# Binder substitutions against a DUF4007 protein

The target is the DUF4007 domain-containing protein from *Aeribacillus pallidus*.

Target sequence: MILYYYLCLSDRLIYDFVIDTVYSRYIKGFLGVSNLDSENFLIKSSETHEEMKNWSERTYKDLKTALITVLLEIGFIKNRKNPVFNESLYISNKVFGYLLYFNKDIIKTIDHLNNHDDFKLFLLDKAHRKLLLKELETNGVVYLDDEGKEIKIEYLFPSLKEYVENYVVGKNA

Starting binder sequence: MTEKELNQAVVDFLVEAAIEVKEFRKSLEERGIKYASVFNPEDPASKETKNFFERILSKAPERMTVEQLNEKLR

Computed backbone of the complex, before any changes:
């Protein structure tokens, strides 16, 4: 999952495909994501992205298939013939905490967390983000300050490095 | 490889890759490069993106597997 995260962050086409098509279909209750959905994403994207207008027909054909292959490899959909969402789509709280600490300079409140697109890459709606965040609080990774108008996130490790050292590879406190 | 060595390899990779990925995204944004894809062999910016991702994968120590990394993140 973290290598998938780095892939999405370095490849904006994949990032936007997952945000605009895969997550959108998942939250709206569609059954899955097919080659037609990939094709429709590419057509729509080409209307607003000048750089895509120079891409060959062979490139579009290859991209259509490759975007679905990413979803298969990470386990979001069952197979190419029946590309329905798998029933057990979840990430560990260690992966969630990594994303949180990766973005700690931006994410200071639950509203910041709920508005950050990166969590859509893992098909996490607001309810699931809150559940994972509370798991991290229980495990001494963050503190949730609920005394103001907004819930603030206090990061109990000073950096991503300390988070990984103490929570990911270390024993849970 | 000992457990201590594996743990250090996981820490080094996850921290170092995060820095490089952030810097690469910022570089693309500053240059106005919006859509480039590892799956597009014809485009110079897409070649750069593919080379970057391959470099990230190569930073894993030779003794750390993807399965070992994923196990630490379970």
């Amino acid at each position: 999952m973290i290598l998938y995260y780095y892939l999405c962050l370095s490849d904006r086409l994949i990032y936007d495909f997952v945000i605009d098509t895969v997550y959108s279909r998942y939250i709206k209750g569609f059954l899955g994501v097919s080659n037609l959905d990939s094709e429709n994403f590419l057509i729509k994207s080409s209307e607003t992205h000048e750089e895509m207008k120079n891409w060959s027909e062979r490139t579009y054909k290859d991209l259509k298939t490759a975007l679905i292959t990413v979803l298969l490899e990470i386990g979001f959909i069952k197979n190419r013939k029946n590309p329905v969402f798998n029933e057990s789509l979840y990430i560990s709280n260690k992966v969630f905490g990594y994303l949180l600490y990766f973005n700690k300079d931006i994410i200071k409140t639950i509203d910041h967390l709920n508005n950050h697109d990166d969590f859509k890459l893992f098909l996490l709606d607001k309810a699931h983000r809150k559940l994972l965040l509370k798991e991290l609080e229980t495990n001494g990774v963050v503190y949730l300050d609920d005394e103001g108008k907004e819930i603030k996130i206090e990061y109990l490790f000073p950096s991503l490095k300390e988070y990984v050292e103490n929570y990911v590879v270390g024993k849970n406190a | 490889m000992t457990e201590k060595e594996l743990n250090q390899a996981v820490v080094d990779f996850l921290v170092e890759a995060a820095i490089e990925v952030k810097e690469f995204r910022k570089s693309l944004e500053e240059r106005g490069i919006k859509y480039a894809s590892v799956f597009n062999p014809e485009d110079p910016a897409s070649k750069e993106t593919k080379n970057f991702f391959e470099r990230i994968l190569s930073k894993a120590p030779e003794r750390m597997t993807v399965e070992q990394l994923n196990e630490k993140l379970r």

All structures and binding effects described here are predicted by computation, and none has been measured.

## 1. Candidate F39V

Phe39, in a loop of the starting binder, rests against the target's Ile14, Leu63, Ala66 and Val70. With valine there, predicted affinity is essentially unchanged, so the starting design remains the current lead. Val39 reaches only Leu63 and Ala66, which suggests that partly covering this hydrophobic patch is enough.

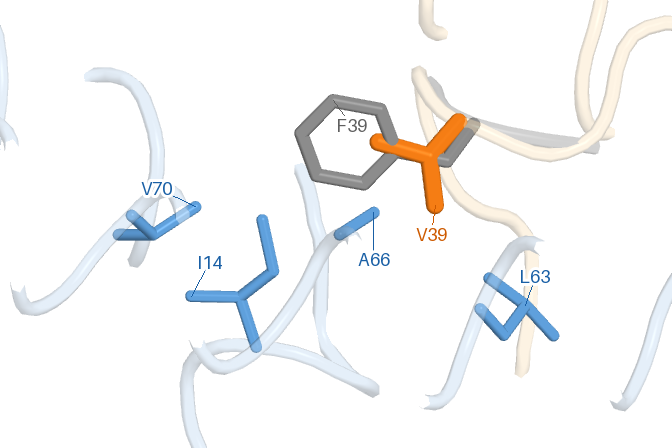
F39V beside Ile14, Leu63, Ala66 and Val70, with the old side chain gray, the new one orange and target residues blue. These views use one predicted model apiece and draw its polar contacts as dashes; the description keeps to bonds found in a majority of the models.

## 2. Candidate K22I

In binder helix 1, Lys22 lies against the target's Phe102 and hydrogen-bonds to its backbone. Isoleucine leaves predicted affinity about level and is not kept. It preserves the packing without the hydrogen bond, so the lysine's hydrocarbon stem may matter more than its charged tip.

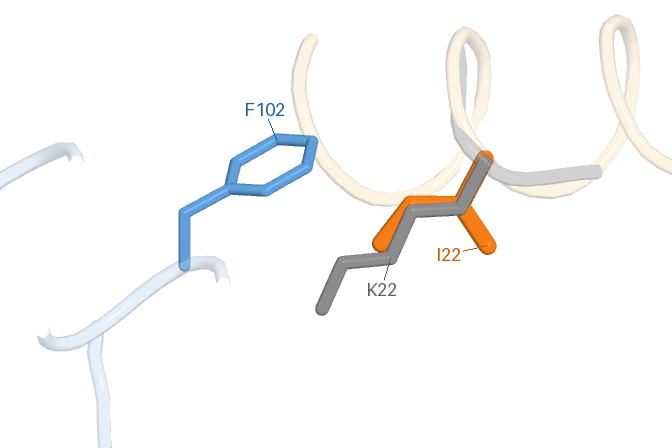
K22I next to the target's Phe102.

## 3. Candidate I56R

Ile56, in binder helix 2, only grazes the target's Tyr6. Arginine is predicted to make little difference to binding, and the current lead stands. Arg56 finds no lasting partner, and its charge is probably tolerated because it can stay in solvent.

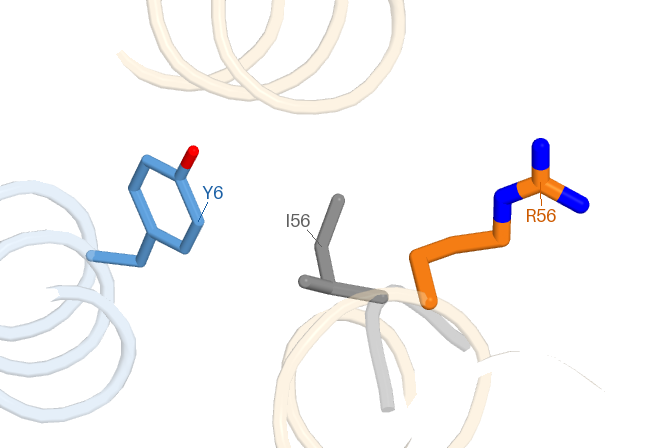
I56R with the target's Tyr6.

## 4. Candidate D43F

The binder's loop residue Asp43 makes marginal contact with the target's Trp55. Predicted affinity holds steady with phenylalanine, which is not adopted. The new ring settles against Trp55, while the binder's Leu69 loses touch with the target's Leu3. These changes may offset each other.

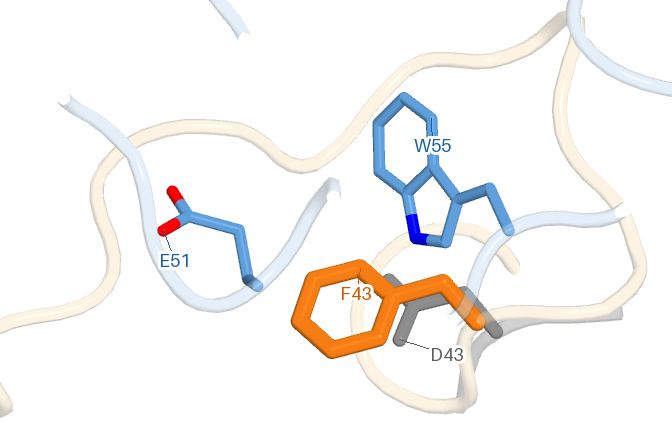
D43F near the target's Glu51 and Trp55.

## 5. Candidate Y35Q

Tyr35, in the binder's loop, sits among the target's Arg12, Leu13, Asp16, His49, Glu51, Met52 and Trp55. Its hydroxyl hydrogen-bonds to Asp16, and its backbone to Glu51. Glutamine gives much the same predicted affinity, so tyrosine stays.

Gln35 gives up Trp55 but retains those hydrogen bonds and adds another to the backbone of Leu13. Neighboring binder residues also gain backbone hydrogen bonds to the target, so polar contacts plausibly compensate for the missing ring.

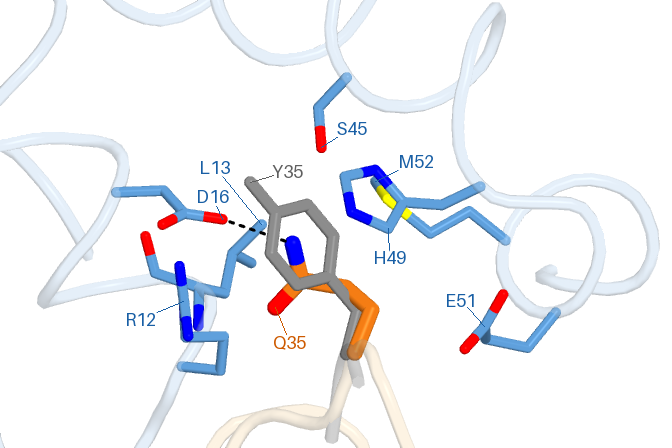
Y35Q among the target's Arg12, Leu13, Asp16, Ser45, His49, Glu51 and Met52.

## 6. Candidate F52N

Phe52, in binder helix 2, covers the target's Ser10. With asparagine, predicted affinity falls sharply, and the candidate is dropped. Asn52 has no stable target contact. Helix 1 also gains some contacts and loses others, with Val10, Phe13 and Leu14 parting from the target's Val169, Tyr6 and Ile2, respectively. The large ring may therefore help position the binder's helices in a way a small polar side chain cannot.

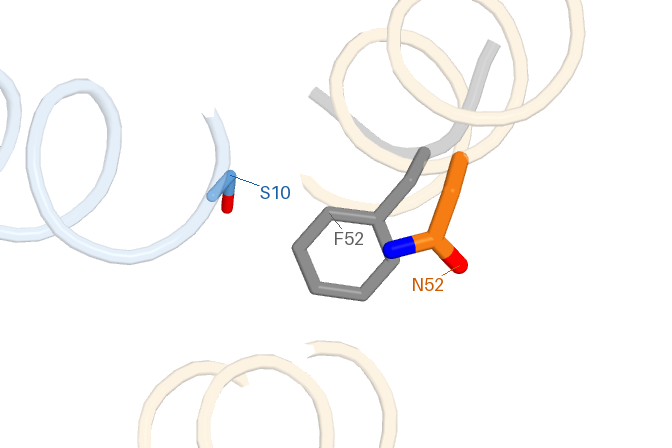
F52N beside the target's Ser10.

## 7. Candidate K34W/N40T

Both substitutions lie in the binder's loop. Lys34 brushes the target's Arg12, His49 and Glu51, while Asn40 leans on Trp55 and Thr59. Together they have no appreciable effect on predicted affinity, and neither is retained.

Trp34 lies against Arg12 and His49 and hydrogen-bonds to the target's Asp16, and Thr40 adds contact with the target's Leu63. Meanwhile, the binder's Arg25 loses its hydrogen bond to the backbone of the target's Leu9. Extra local contacts need not bring a net gain.

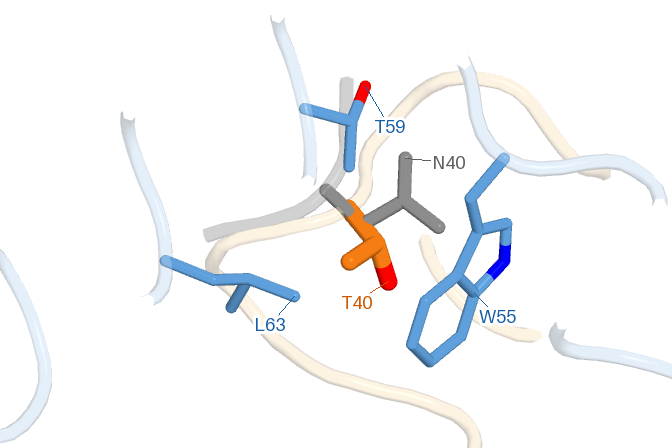
N40T with the target's Trp55, Thr59 and Leu63.

## 8. Candidate K34L/N70Q

The binder's Lys34 again starts in light contact with the target's Arg12, His49 and Glu51, and Asn70 in binder helix 3 skims the target's Met1. This pair is predicted to diminish binding greatly and is discarded. Leu34 rests on His49, while Gln70 has no persistent partner. Such small contact changes do not explain the loss, and neither substitution can be blamed individually.

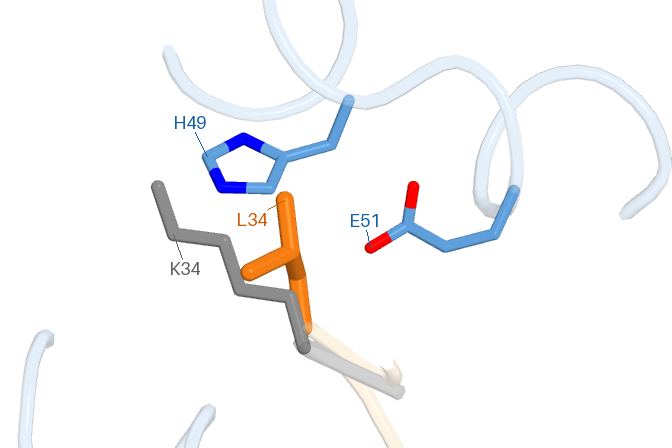
K34L near the target's His49 and Glu51.

## 9. Candidate Y35R

Arginine replaces the binder's Tyr35, which hydrogen-bonds to the target's Asp16 and nestles among residues including Leu13, His49, Met52 and Trp55. Predicted affinity rises, and this candidate becomes the current lead.

Arg35 keeps most of the tyrosine's packing, forms a salt bridge with Asp16 and hydrogen-bonds to the target's Ser45 and His49. Tyrosine and glutamine also reach Asp16, but both are neutral. The advantage likely comes from a long side chain that pairs a positive charge with this carboxylate while donating further hydrogen bonds.

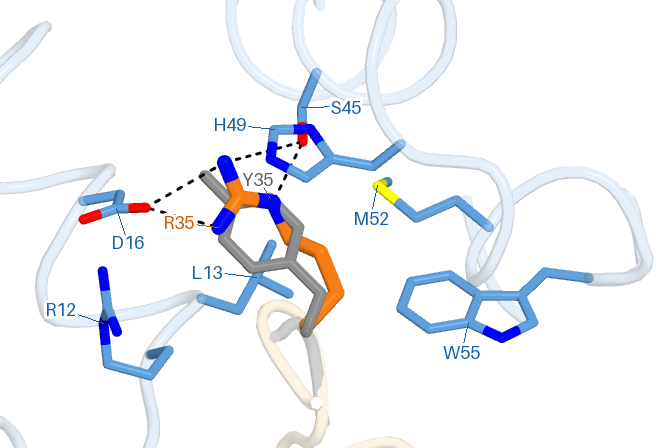
Y35R among the target's Arg12, Leu13, Asp16, Ser45, His49, Met52 and Trp55.

## 10. Candidate S27D

In the current lead, now carrying Y35R, Ser27 of helix 1 has no regular contact with the target. Predicted affinity hardly moves with aspartate, and serine stays. Asp27 does not engage the target either, which probably explains the indifference.

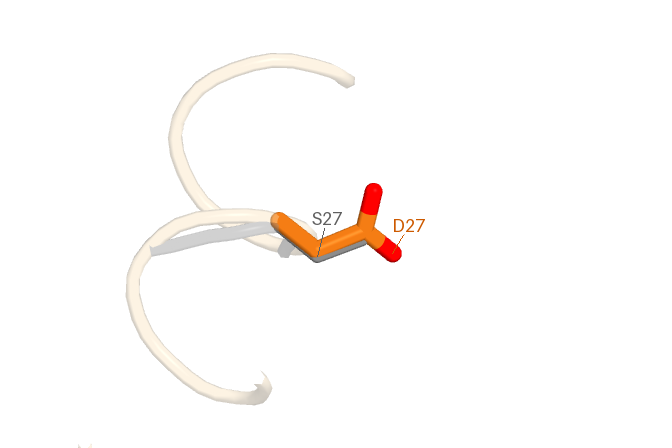
S27D on the binder, with no target residue near enough to show.

## 11. Candidate N51D

Asn51, in binder helix 2, also lacks a consistent target partner. The substitution is predicted to leave binding about the same and is set aside. Asp51 remains out of contact, so its charge presumably has little to act on.

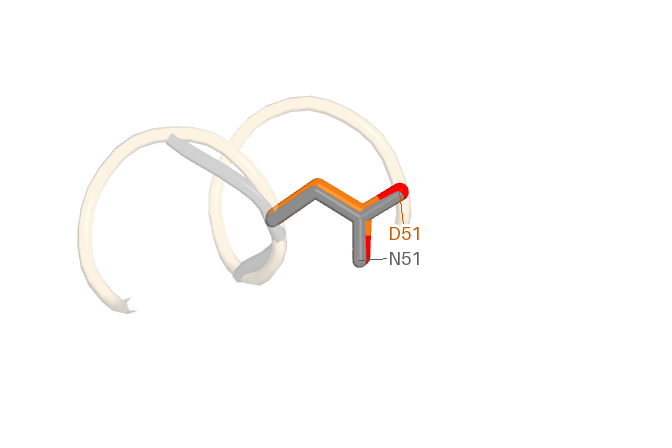
N51D on the binder, with no target residue within drawing range.

## 12. Candidate F53Q/L73V

Phe53, in binder helix 2, presses against the target's Tyr6 and Leu7. Leu73, in helix 3, meets the target's Ile2, Val95 and Val168, and its backbone hydrogen-bonds to Ser92. Predicted affinity decreases steeply, so the current lead is unchanged.

Gln53 trades the aromatic packing for a hydrogen bond to the target's Ser10. Val73 keeps Ile2 and Val168 but loses Val95 and the Ser92 bond, which passes to the binder's Arg74. Reduced hydrophobic burial is a likely cause, although the share due to each substitution is unknown.

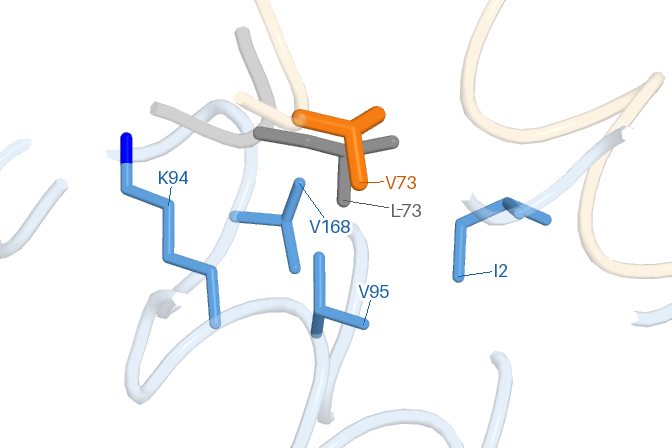
L73V beside the target's Ile2, Lys94, Val95 and Val168.

## 13. Candidate A60L/P61A

Neither Ala60 nor Pro61, both in binder helix 2, makes sustained contact with the target. The pair is predicted to boost binding and joins Y35R in the current lead.

Leu60 now reaches the target's Leu3, alongside the binder's Phe13, Leu57 and Val66, while Ala61 stays off the interface. Leucine may extend this hydrophobic cluster, and replacing proline may steady the helix. Either or both could account for the gain.

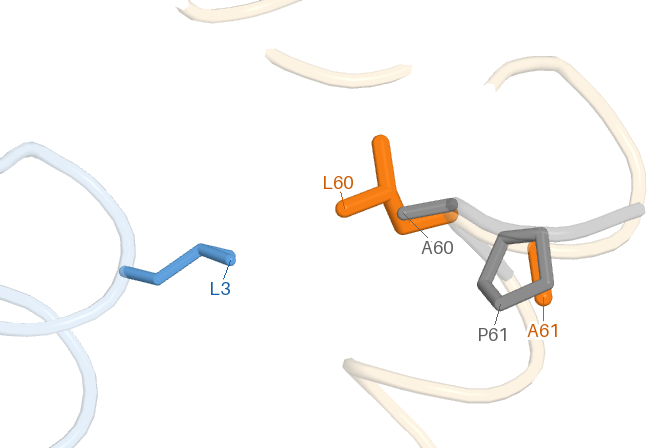
A60L/P61A with the target's Leu3.

## 14. Candidate A18M/K22M

Ala18 and Lys22 of binder helix 1 both touch the target's Phe102, with the lysine also hydrogen-bonding to its backbone. The methionines leave predicted affinity roughly where it was and are not carried forward.

Both still contact Phe102. Met18 also spreads across the target's Tyr5, Tyr98 and Leu160, and Met22 reaches Leu9 but lacks the hydrogen bond. The cost of ordering flexible side chains, along with contacts lost elsewhere, may cancel the added burial.

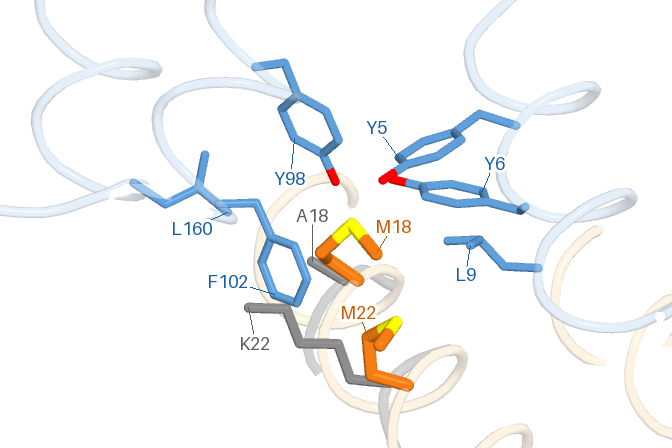
A18M/K22M among the target's Tyr5, Tyr6, Leu9, Tyr98, Phe102 and Leu160.

## 15. Candidate V10F

Val10, in binder helix 1, sits against the target's Val169. No clear change in predicted affinity follows, and valine is retained. Phe10 spans the target's Val164, Val168 and Val169. However, the binder's Asn7 loses its hydrogen bond to the backbone of Val169, and its Lys72 and Leu73 lose contact with Val169 and Val168, respectively. The ring seems to take over surface that its neighbors already use.

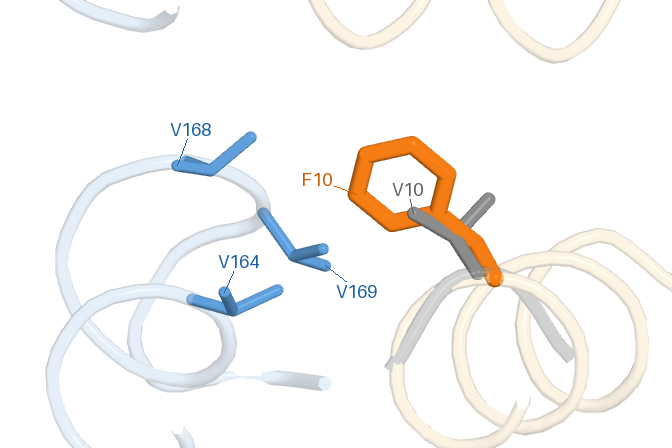
V10F next to the target's Val164, Val168 and Val169.

## 16. Candidate L73D

In the current lead, Leu73 of helix 3 tucks against the target's Ile2 and Val168, with its backbone hydrogen-bonded to Ser92. Aspartate causes a large fall in predicted affinity and is rejected. Asp73 holds none of these contacts, and the binder's Val66 and Lys72 separate from the target's Leu3 and Val169. A carboxylate is costly to bury against nonpolar side chains, which probably loosens helix 3 from the target.

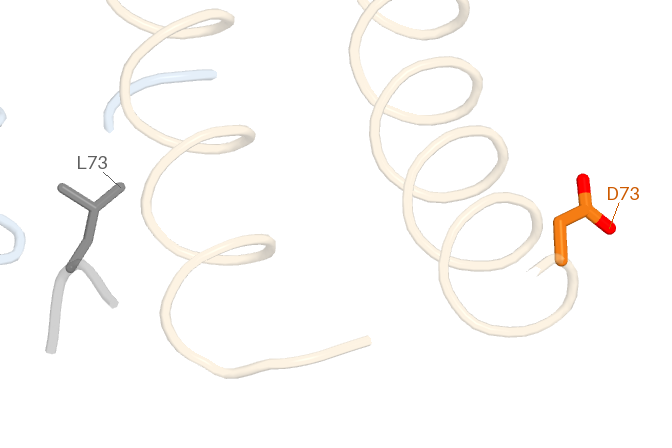
L73D with the previous binder superimposed on the new pose and no target residues drawn.

## The resulting design and what the target favors

The best design overall is candidate 13, carrying Y35R/A60L/P61A. Its predicted affinity is far higher than that of the starting binder, and its interface is modelled with confidence.

Final binder sequence: MTEKELNQAVVDFLVEAAIEVKEFRKSLEERGIKRASVFNPEDPASKETKNFFERILSKLAERMTVEQLNEKLR

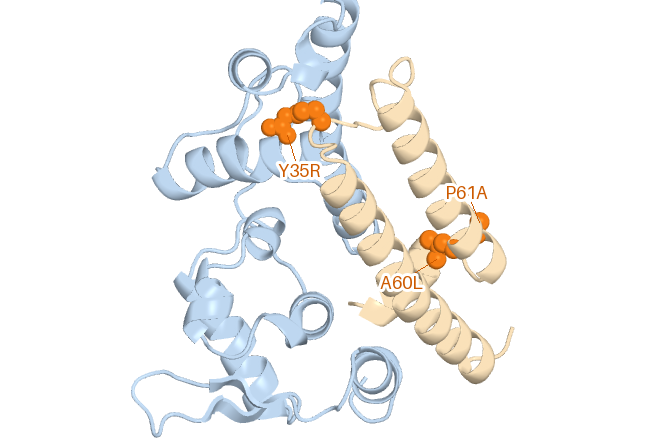
The whole final complex, with the target pale blue, the binder pale orange and the Y35R/A60L/P61A side chains as orange spheres.

The predictions favor a largely hydrophobic helical face paired with a charged anchor in the loop. At binder position 35, arginine suits the target's Asp16, Ser45 and His49 better than the neutral residues tried. In helix 2, they favor aromatic rings at 52 and 53 over the target's Tyr6, Leu7 and Ser10, and Leu60 against the target's Leu3 together with Ala61. The evidence for 53, 60 and 61 comes only from paired substitutions. Position 73 calls for a nonpolar side chain such as leucine facing the target's Ile2 and Val168.

Helix 1 supplies broad contact, but larger hydrophobic residues at 10, or methionines at 18 and 22, bring no predicted benefit. Nor do new charges at the peripheral positions 27, 51 and 56, while position 39 accepts either phenylalanine or valine. The predictions argue against a small polar residue at 52, a negative charge at 73, and the pairs F53Q/L73V and K34L/N70Q.